Side-chain changes in a minibinder against a bacterial glutamyl-tRNA amidotransferase

The target is a bacterial glutamyl-tRNA amidotransferase.

Target sequence: MPTLLEQVTHDIADAMKRKDQAALGPLRMLKAALMNREVEKKKALDEAESIQVVNSLVKQRRDAAEQFRAGGRPELADREQAEIVFLQRYLPPAADEATIASAIDAAIAETGAAGPKDMGKVMKAVTARLAGLSVDGRAVSDAVKKKLAG

Starting binder sequence: GKEELIKLVKALAEDPDNEELKEKVKKIFREDEEAMGVFIKYYAENAGNPLAAAQLRPIIEDVILYDDELYELYEKHTIEYVKAVNEIEKEREQ

Co-folded model of the target and the binder:
Amino acid sequence: MPTLLEQVTHDIADAMKRKDQAALGPLRMLKAALMNREVEKKKALDEAESIQVVNSLVKQRRDAAEQFRAGGRPELADREQAEIVFLQRYLPPAADEATIASAIDAAIAETGAAGPKDMGKVMKAVTARLAGLSVDGRAVSDAVKKKLAG
Amino acid sequence: GKEELIKLVKALAEDPDNEELKEKVKKIFREDEEAMGVFIKYYAENAGNPLAAAQLRPIIEDVILYDDELYELYEKHTIEYVKAVNEIEKEREQ
């Protein structure tokens, strides 16, 4: 199984061969982020660490899009959103709402959670049950918080 | 030099579609071997401010990463920057 860095490197070569100029910028940005993280850690990234790099780039762009919209620059926010869509190609499949809801219910049952003080152990169990899927961590934590409050 | 680069970078961040400014920035990156390192340090110093970082990102994406020569400089200098930070961290642990 090729690493994410190897996959991105191959995708860059493929984009150059096809003369797909629009893909080169985002691909090269992702490759640089992965390589820099390997240098920072002084070792090759495993799959989970590689996914963390992609999620960090997504979070940066999500935050930027929010700020650009708040500042009256929706065209720049749309640019950031388009890059999020590109990056999602390199993430595990997204968990749908039904899968997330089921994982939350199962985690609450498993932990015996009764209220907001149990938030930490519920989140740990939810995260384990959603392993291998892409989730919006804020949306999940908000949903757990809401269930435990009520 | 350094002051001219940062001035153009700030202007381009405010007007990211300005092709004249893009070409001026590209010229500096090609002609001054320290310029890319200066830019990367400046970008890193602004990374903690989400809006400032986001305004600078189009310079990376539209000016640097679509140009094969500048992409090579960027990759080299970002790696050198991370290694330099690692060395500072190592020295602090001693």

Nothing here has been tested in the laboratory; all structures and outcomes are computed predictions.

1. The first candidate carries L51H/N86D. Binder Leu51 packs against target Gln67 and Phe68, while binder Asn86 hydrogen-bonds to the backbone of target Val39 and touches Lys42. The candidate ranks far lower than its parent sequence, the starting design. His51 keeps a backbone hydrogen bond to Gln67 but loses the packing, and Asp86, whose side chain cannot donate a hydrogen bond, trades the Val39 bond for a salt bridge to Lys42. Either loss could be responsible.

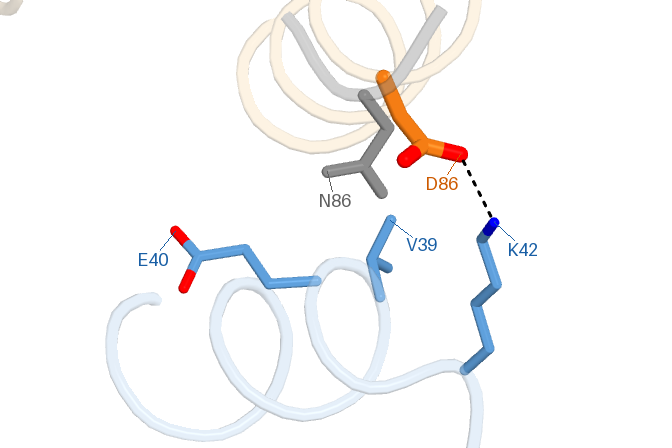
N86D near target Val39, Glu40 and Lys42, with the old side chain gray, the new one orange and target residues blue. These views use one predicted model apiece and draw its polar contacts as dashes; the text follows the consensus of the predictions, so the two can differ.

2. E75Q removes the charge from binder Glu75, which forms a salt bridge with target Lys31 and lies against Met35. The ranking is essentially unchanged. Gln75 only grazes these residues, suggesting that the salt bridge contributes little.

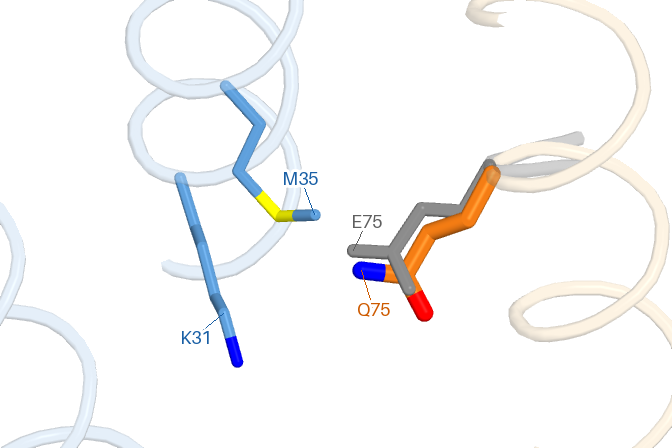
E75Q beside target Lys31 and Met35.

3. R57K/I60N alters two binder residues that rest on target Met29. Arg57 also lies along target Arg61, despite their like charges, and pairs with Glu80. This candidate ranks far lower. Lys57 finds no stable contact, Asn60 merely brushes target Asn36, and binder Glu61 loses its salt bridge to target Arg79. Uncovering the hydrophobic Met29 and losing the charge pairs are plausible costs, though the two changes cannot be separated.

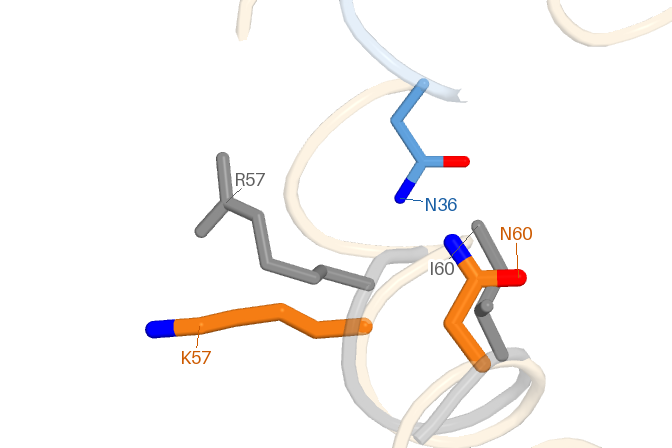
R57K/I60N near target Asn36, with the old binder superimposed on the new pose.

4. Binder Lys83, which packs against target Val39, becomes arginine in K83R. Candidate and parent sequence rank about equally. Arg83 makes the same contact, probably because either long side chain can offer the valine a nonpolar stem.

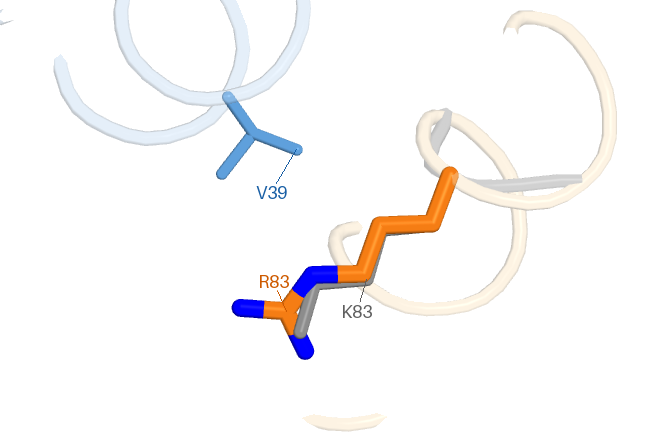
K83R beside target Val39.

5. Y66F takes the hydroxyl from binder Tyr66, a loop residue touching target Gln21, Leu24 and Gly25. The ranking hardly moves. Phe66 retains only the Gln21 contact, so the hydroxyl and the wider packing both appear dispensable.

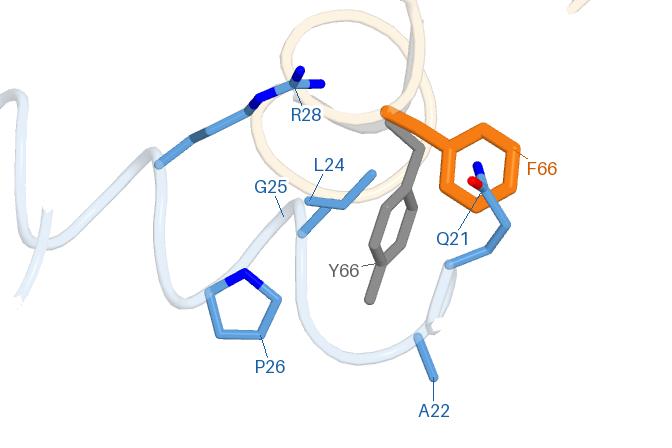
Y66F with target Gln21, Ala22, Leu24, Gly25, Pro26 and Arg28.

6. A54I/D68E enlarges binder Ala54, which sits against target Ala64 and Phe68, and binder Asp68, which pairs with target Arg28. The result ranks lower. Ile54 additionally reaches target Gln67 and Glu68 preserves the Arg28 salt bridge, but binder Glu61 parts from target Arg79. Added bulk may shift the helices, although the contacts offer no clear explanation.

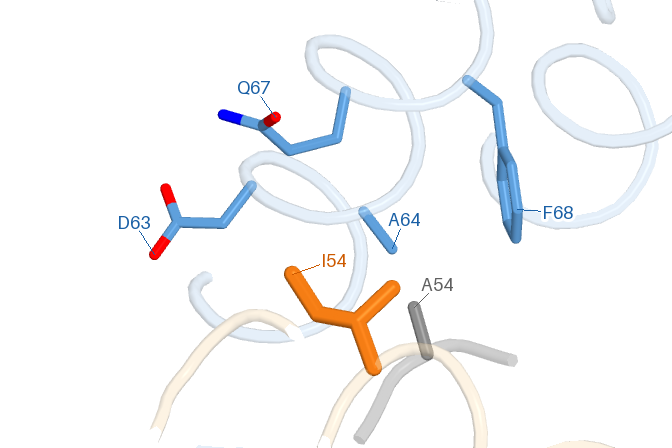
A54I with target Asp63, Ala64, Gln67 and Phe68.

7. E75A shortens binder Glu75, the partner of target Lys31 and Met35, to a methyl group. It ranks level with the parent sequence. Ala75 has no lasting contact with the target, which, together with the glutamine result, suggests that this position matters little.

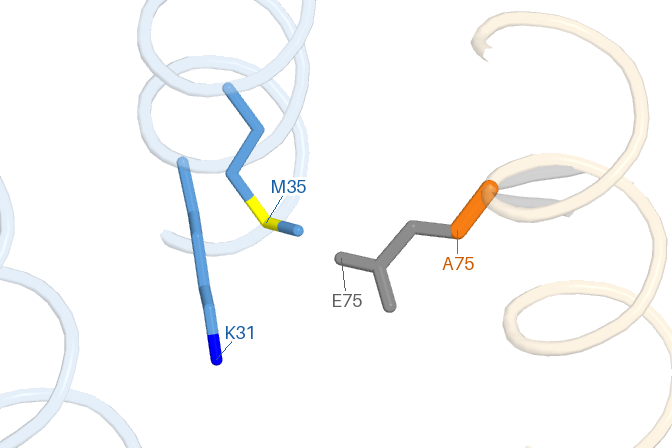
E75A beside target Lys31 and Met35.

8. In E61D/K83N, the residues replaced are binder Glu61, which bridges target Arg61 and Arg79 close to Glu83, and binder Lys83, which lies on target Val39. The pair ranks far lower. Asp61 loses the salt bridges yet stays near the like-charged Glu83, Asn83 scarcely reaches Val39, and binder Arg57 leaves target Met29. An uncompensated negative charge may be to blame, as may the reduced packing.

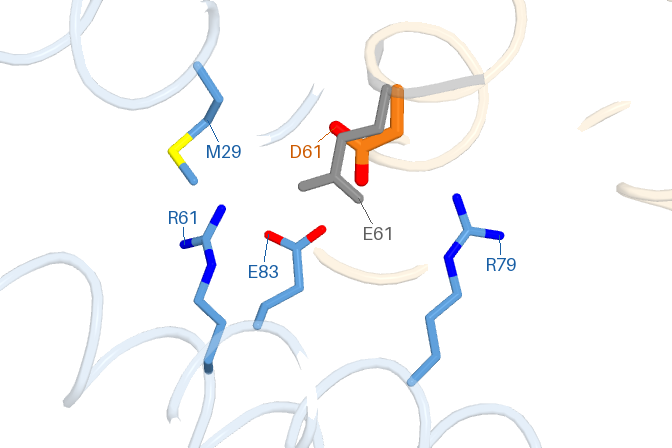
E61D with target Met29, Arg61, Arg79 and Glu83.

9. L51I/Y66D changes binder Leu51, on target Gln67 and Phe68, and binder Tyr66, on target Gln21, Leu24 and Gly25. The candidate ranks higher and becomes the parent sequence. Ile51 keeps the packing without leucine's backbone hydrogen bond, and Asp66 hydrogen-bonds to Gln21, including its backbone, while binder Glu61 loses its bridge to target Arg61. The branched hydrophobic side chain may fit better, or the polar loop contact may help; neither is tested alone.

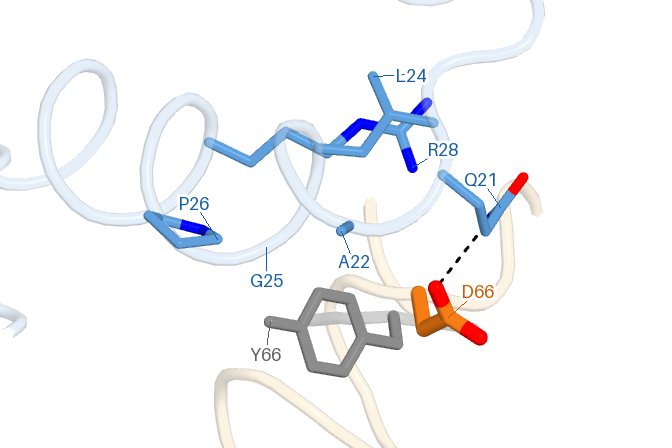
Y66D with target Gln21, Ala22, Leu24, Gly25, Pro26 and Arg28.

10. L65M/I79N replaces binder Leu65, which packs on target Arg28 and Met29 and makes a backbone hydrogen bond to Arg28, and binder Ile79, which meets target Val39. Relative to the new parent sequence, it ranks far lower. Met65 preserves leucine's contacts and adds target Gly25, but Asn79 only skims target Met35, Asn36 and Val39. Binder Pro50, Glu61 and Asp66 also lose contacts, hinting at a wider disturbance.

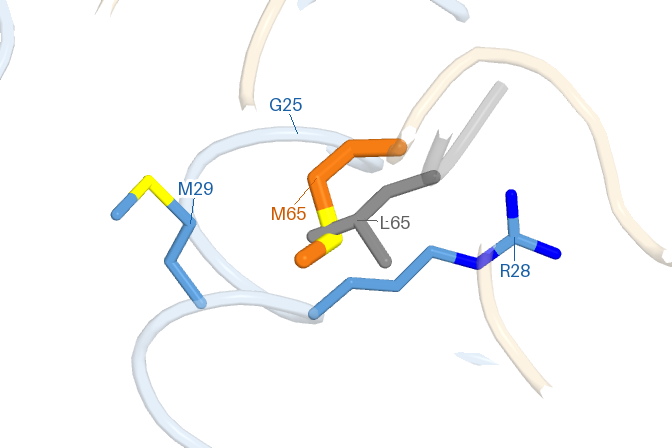
L65M with target Gly25, Arg28 and Met29.

11. The next candidate is E61T/D66Y. Binder Glu61 now lies against target Gly25, Pro26 and Met29, near Glu83, and binder Asp66 is hydrogen-bonded to target Gln21. There is no appreciable change in rank. Thr61 still touches Gly25 and Met29, Tyr66 simply packs on Gln21, and binder Arg57 gains a salt bridge to target Glu83. Neither acid seems essential, although opposing effects could cancel.

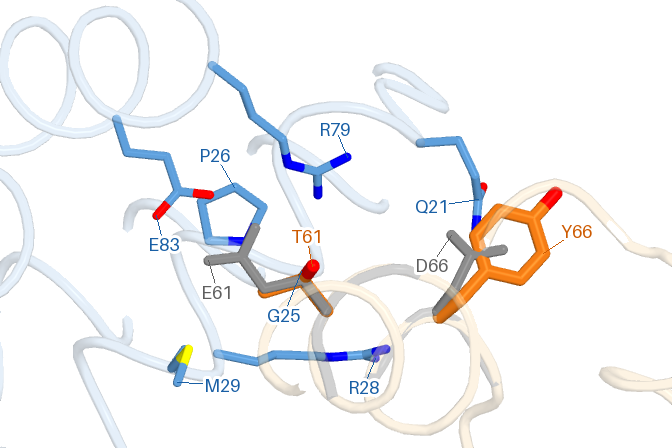
E61T/D66Y with target Gln21, Gly25, Pro26, Arg28, Met29, Arg79 and Glu83.

12. I51L/A54P changes binder Ile51, on target Gln67 and Phe68, and binder Ala54, also on Phe68. This combination ranks lower. Pro54 touches target Ala64 and Phe68, but Leu51 barely reaches Gln67, and binder Pro50 comes away from target Asp63 and Gln67. Proline lacks the amide hydrogen that helical bonding needs and may distort this stretch, though the return to leucine could also contribute.

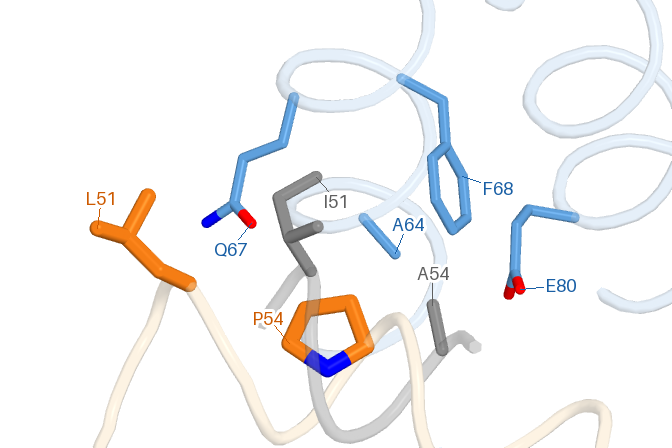
I51L/A54P with target Ala64, Gln67, Phe68 and Glu80.

13. I79N alone replaces the binder isoleucine that packs on target Val39. It ranks lower than the parent sequence. Asn79 makes only glancing contact with target Asn36 and Val39, consistent with a polar amide being a poor partner for valine. The drop is smaller than with L65M/I79N, implying that Met65 adds a cost in that pairing despite keeping its contacts.

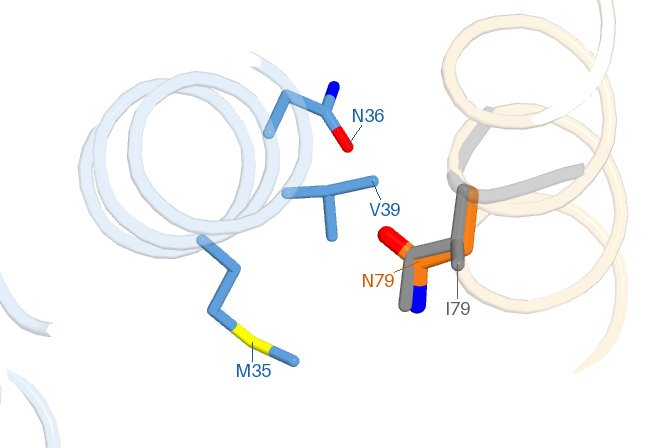
I79N with target Met35, Asn36 and Val39.

14. P58H substitutes binder Pro58, a helical residue resting against target Arg79. The candidate ranks higher and is adopted as the parent sequence. His58 keeps that contact, packs on target Phe68 and hydrogen-bonds to Glu80, while binder Arg57 gains a salt bridge to target Glu83. A ring that can both pack and donate a hydrogen bond seems suited to this mixed aromatic and charged patch, and removing proline may also steady the helix.

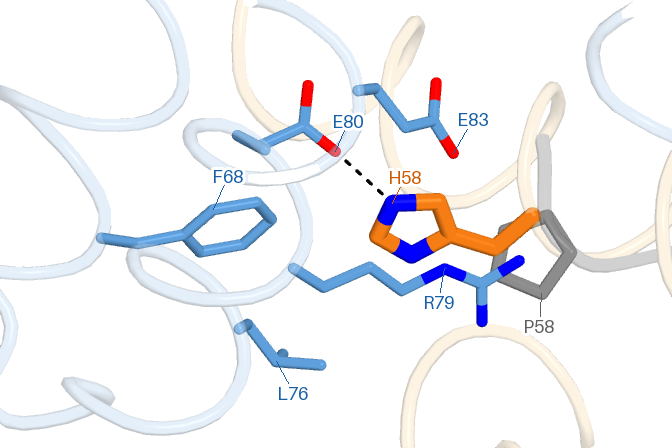
P58H with target Phe68, Leu76, Arg79, Glu80 and Glu83.

15. E61A/I64V trims binder Glu61, which touches target Gly25 and again bridges Arg61 and Arg79, and binder Ile64, which has no stable target contact. The rank stays about the same. Ala61 only brushes target Met29 and Arg79, and Val64 also remains out of contact. The lost salt bridges may be offset by removing a negative charge beside target Glu83, which would also fit the aspartate and threonine results.

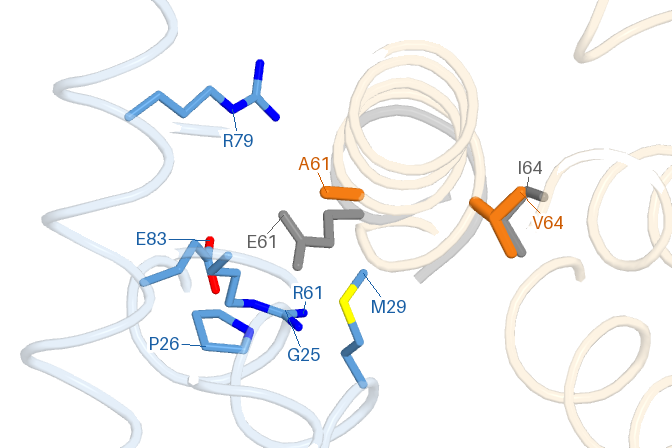
E61A/I64V with target Gly25, Pro26, Met29, Arg61, Arg79 and Glu83.

16. E61A/V82T combines the same removal of binder Glu61 from target Arg61 and Arg79 with a change to binder Val82, which packs on target Asn36, Val39 and Glu40. It ranks much like the parent sequence. Ala61 again makes little contact. Thr82, similar in shape to valine, keeps the packing and hydrogen-bonds to Asn36 as binder Thr78 loses its own bond there, apparently an even exchange.

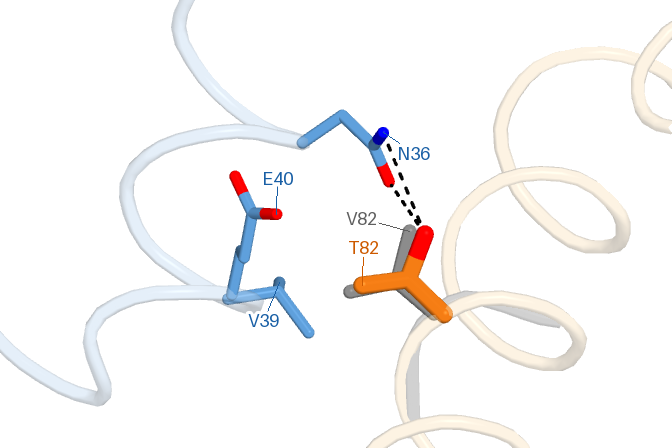
V82T with target Asn36, Val39 and Glu40.

The best design is candidate 14, which carries L51I/P58H/Y66D. It ranks far higher than the starting design, and its interface is predicted with confidence.

Final binder sequence: GKEELIKLVKALAEDPDNEELKEKVKKIFREDEEAMGVFIKYYAENAGNPIAAAQLRHIIEDVILDDDELYELYEKHTIEYVKAVNEIEKEREQ

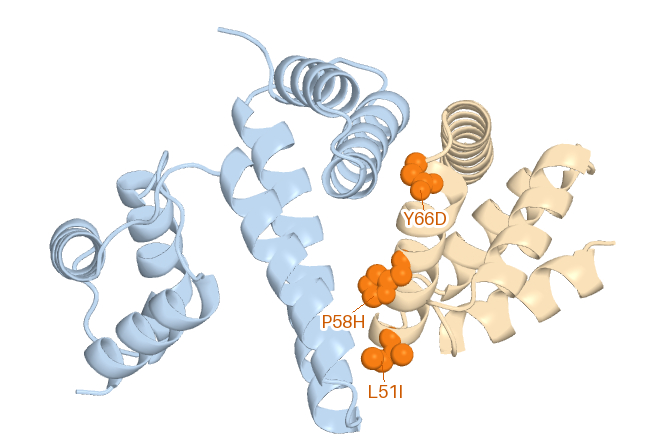
The final complex, with the target pale blue, the binder pale orange and side chains that differ from the start as orange spheres.

The predictions favor a binder whose two contacting helices cover the target's exposed hydrophobic residues. On the first, they favor isoleucine at 51 and a small alanine at 54 against target Phe68, with histidine at 58 reaching Phe68, Arg79 and Glu80. Binder Arg57, Ile60 and Leu65 cover target Met29, and Arg57 also pairs with Glu80 and Glu83. On the second, binder Asp68 pairs with target Arg28, while target Val39 is met by a hydrophobic residue at 79, a valine-shaped one at 82, a long side chain at 83 and a hydrogen-bond donor at 86. The evidence is most direct for His58 and Ile79, since most other preferences rest on paired changes.

Binder positions 66 and 75 appear tolerant, and position 61 accepts small neutral residues, so not every modelled salt bridge needs preserving. The predictions disfavor asparagine at 79 and, less certainly, short polar residues at 60 and 83, histidine at 51, bulk or proline at 54, lysine at 57, methionine at 65 and aspartate at 61 or 86.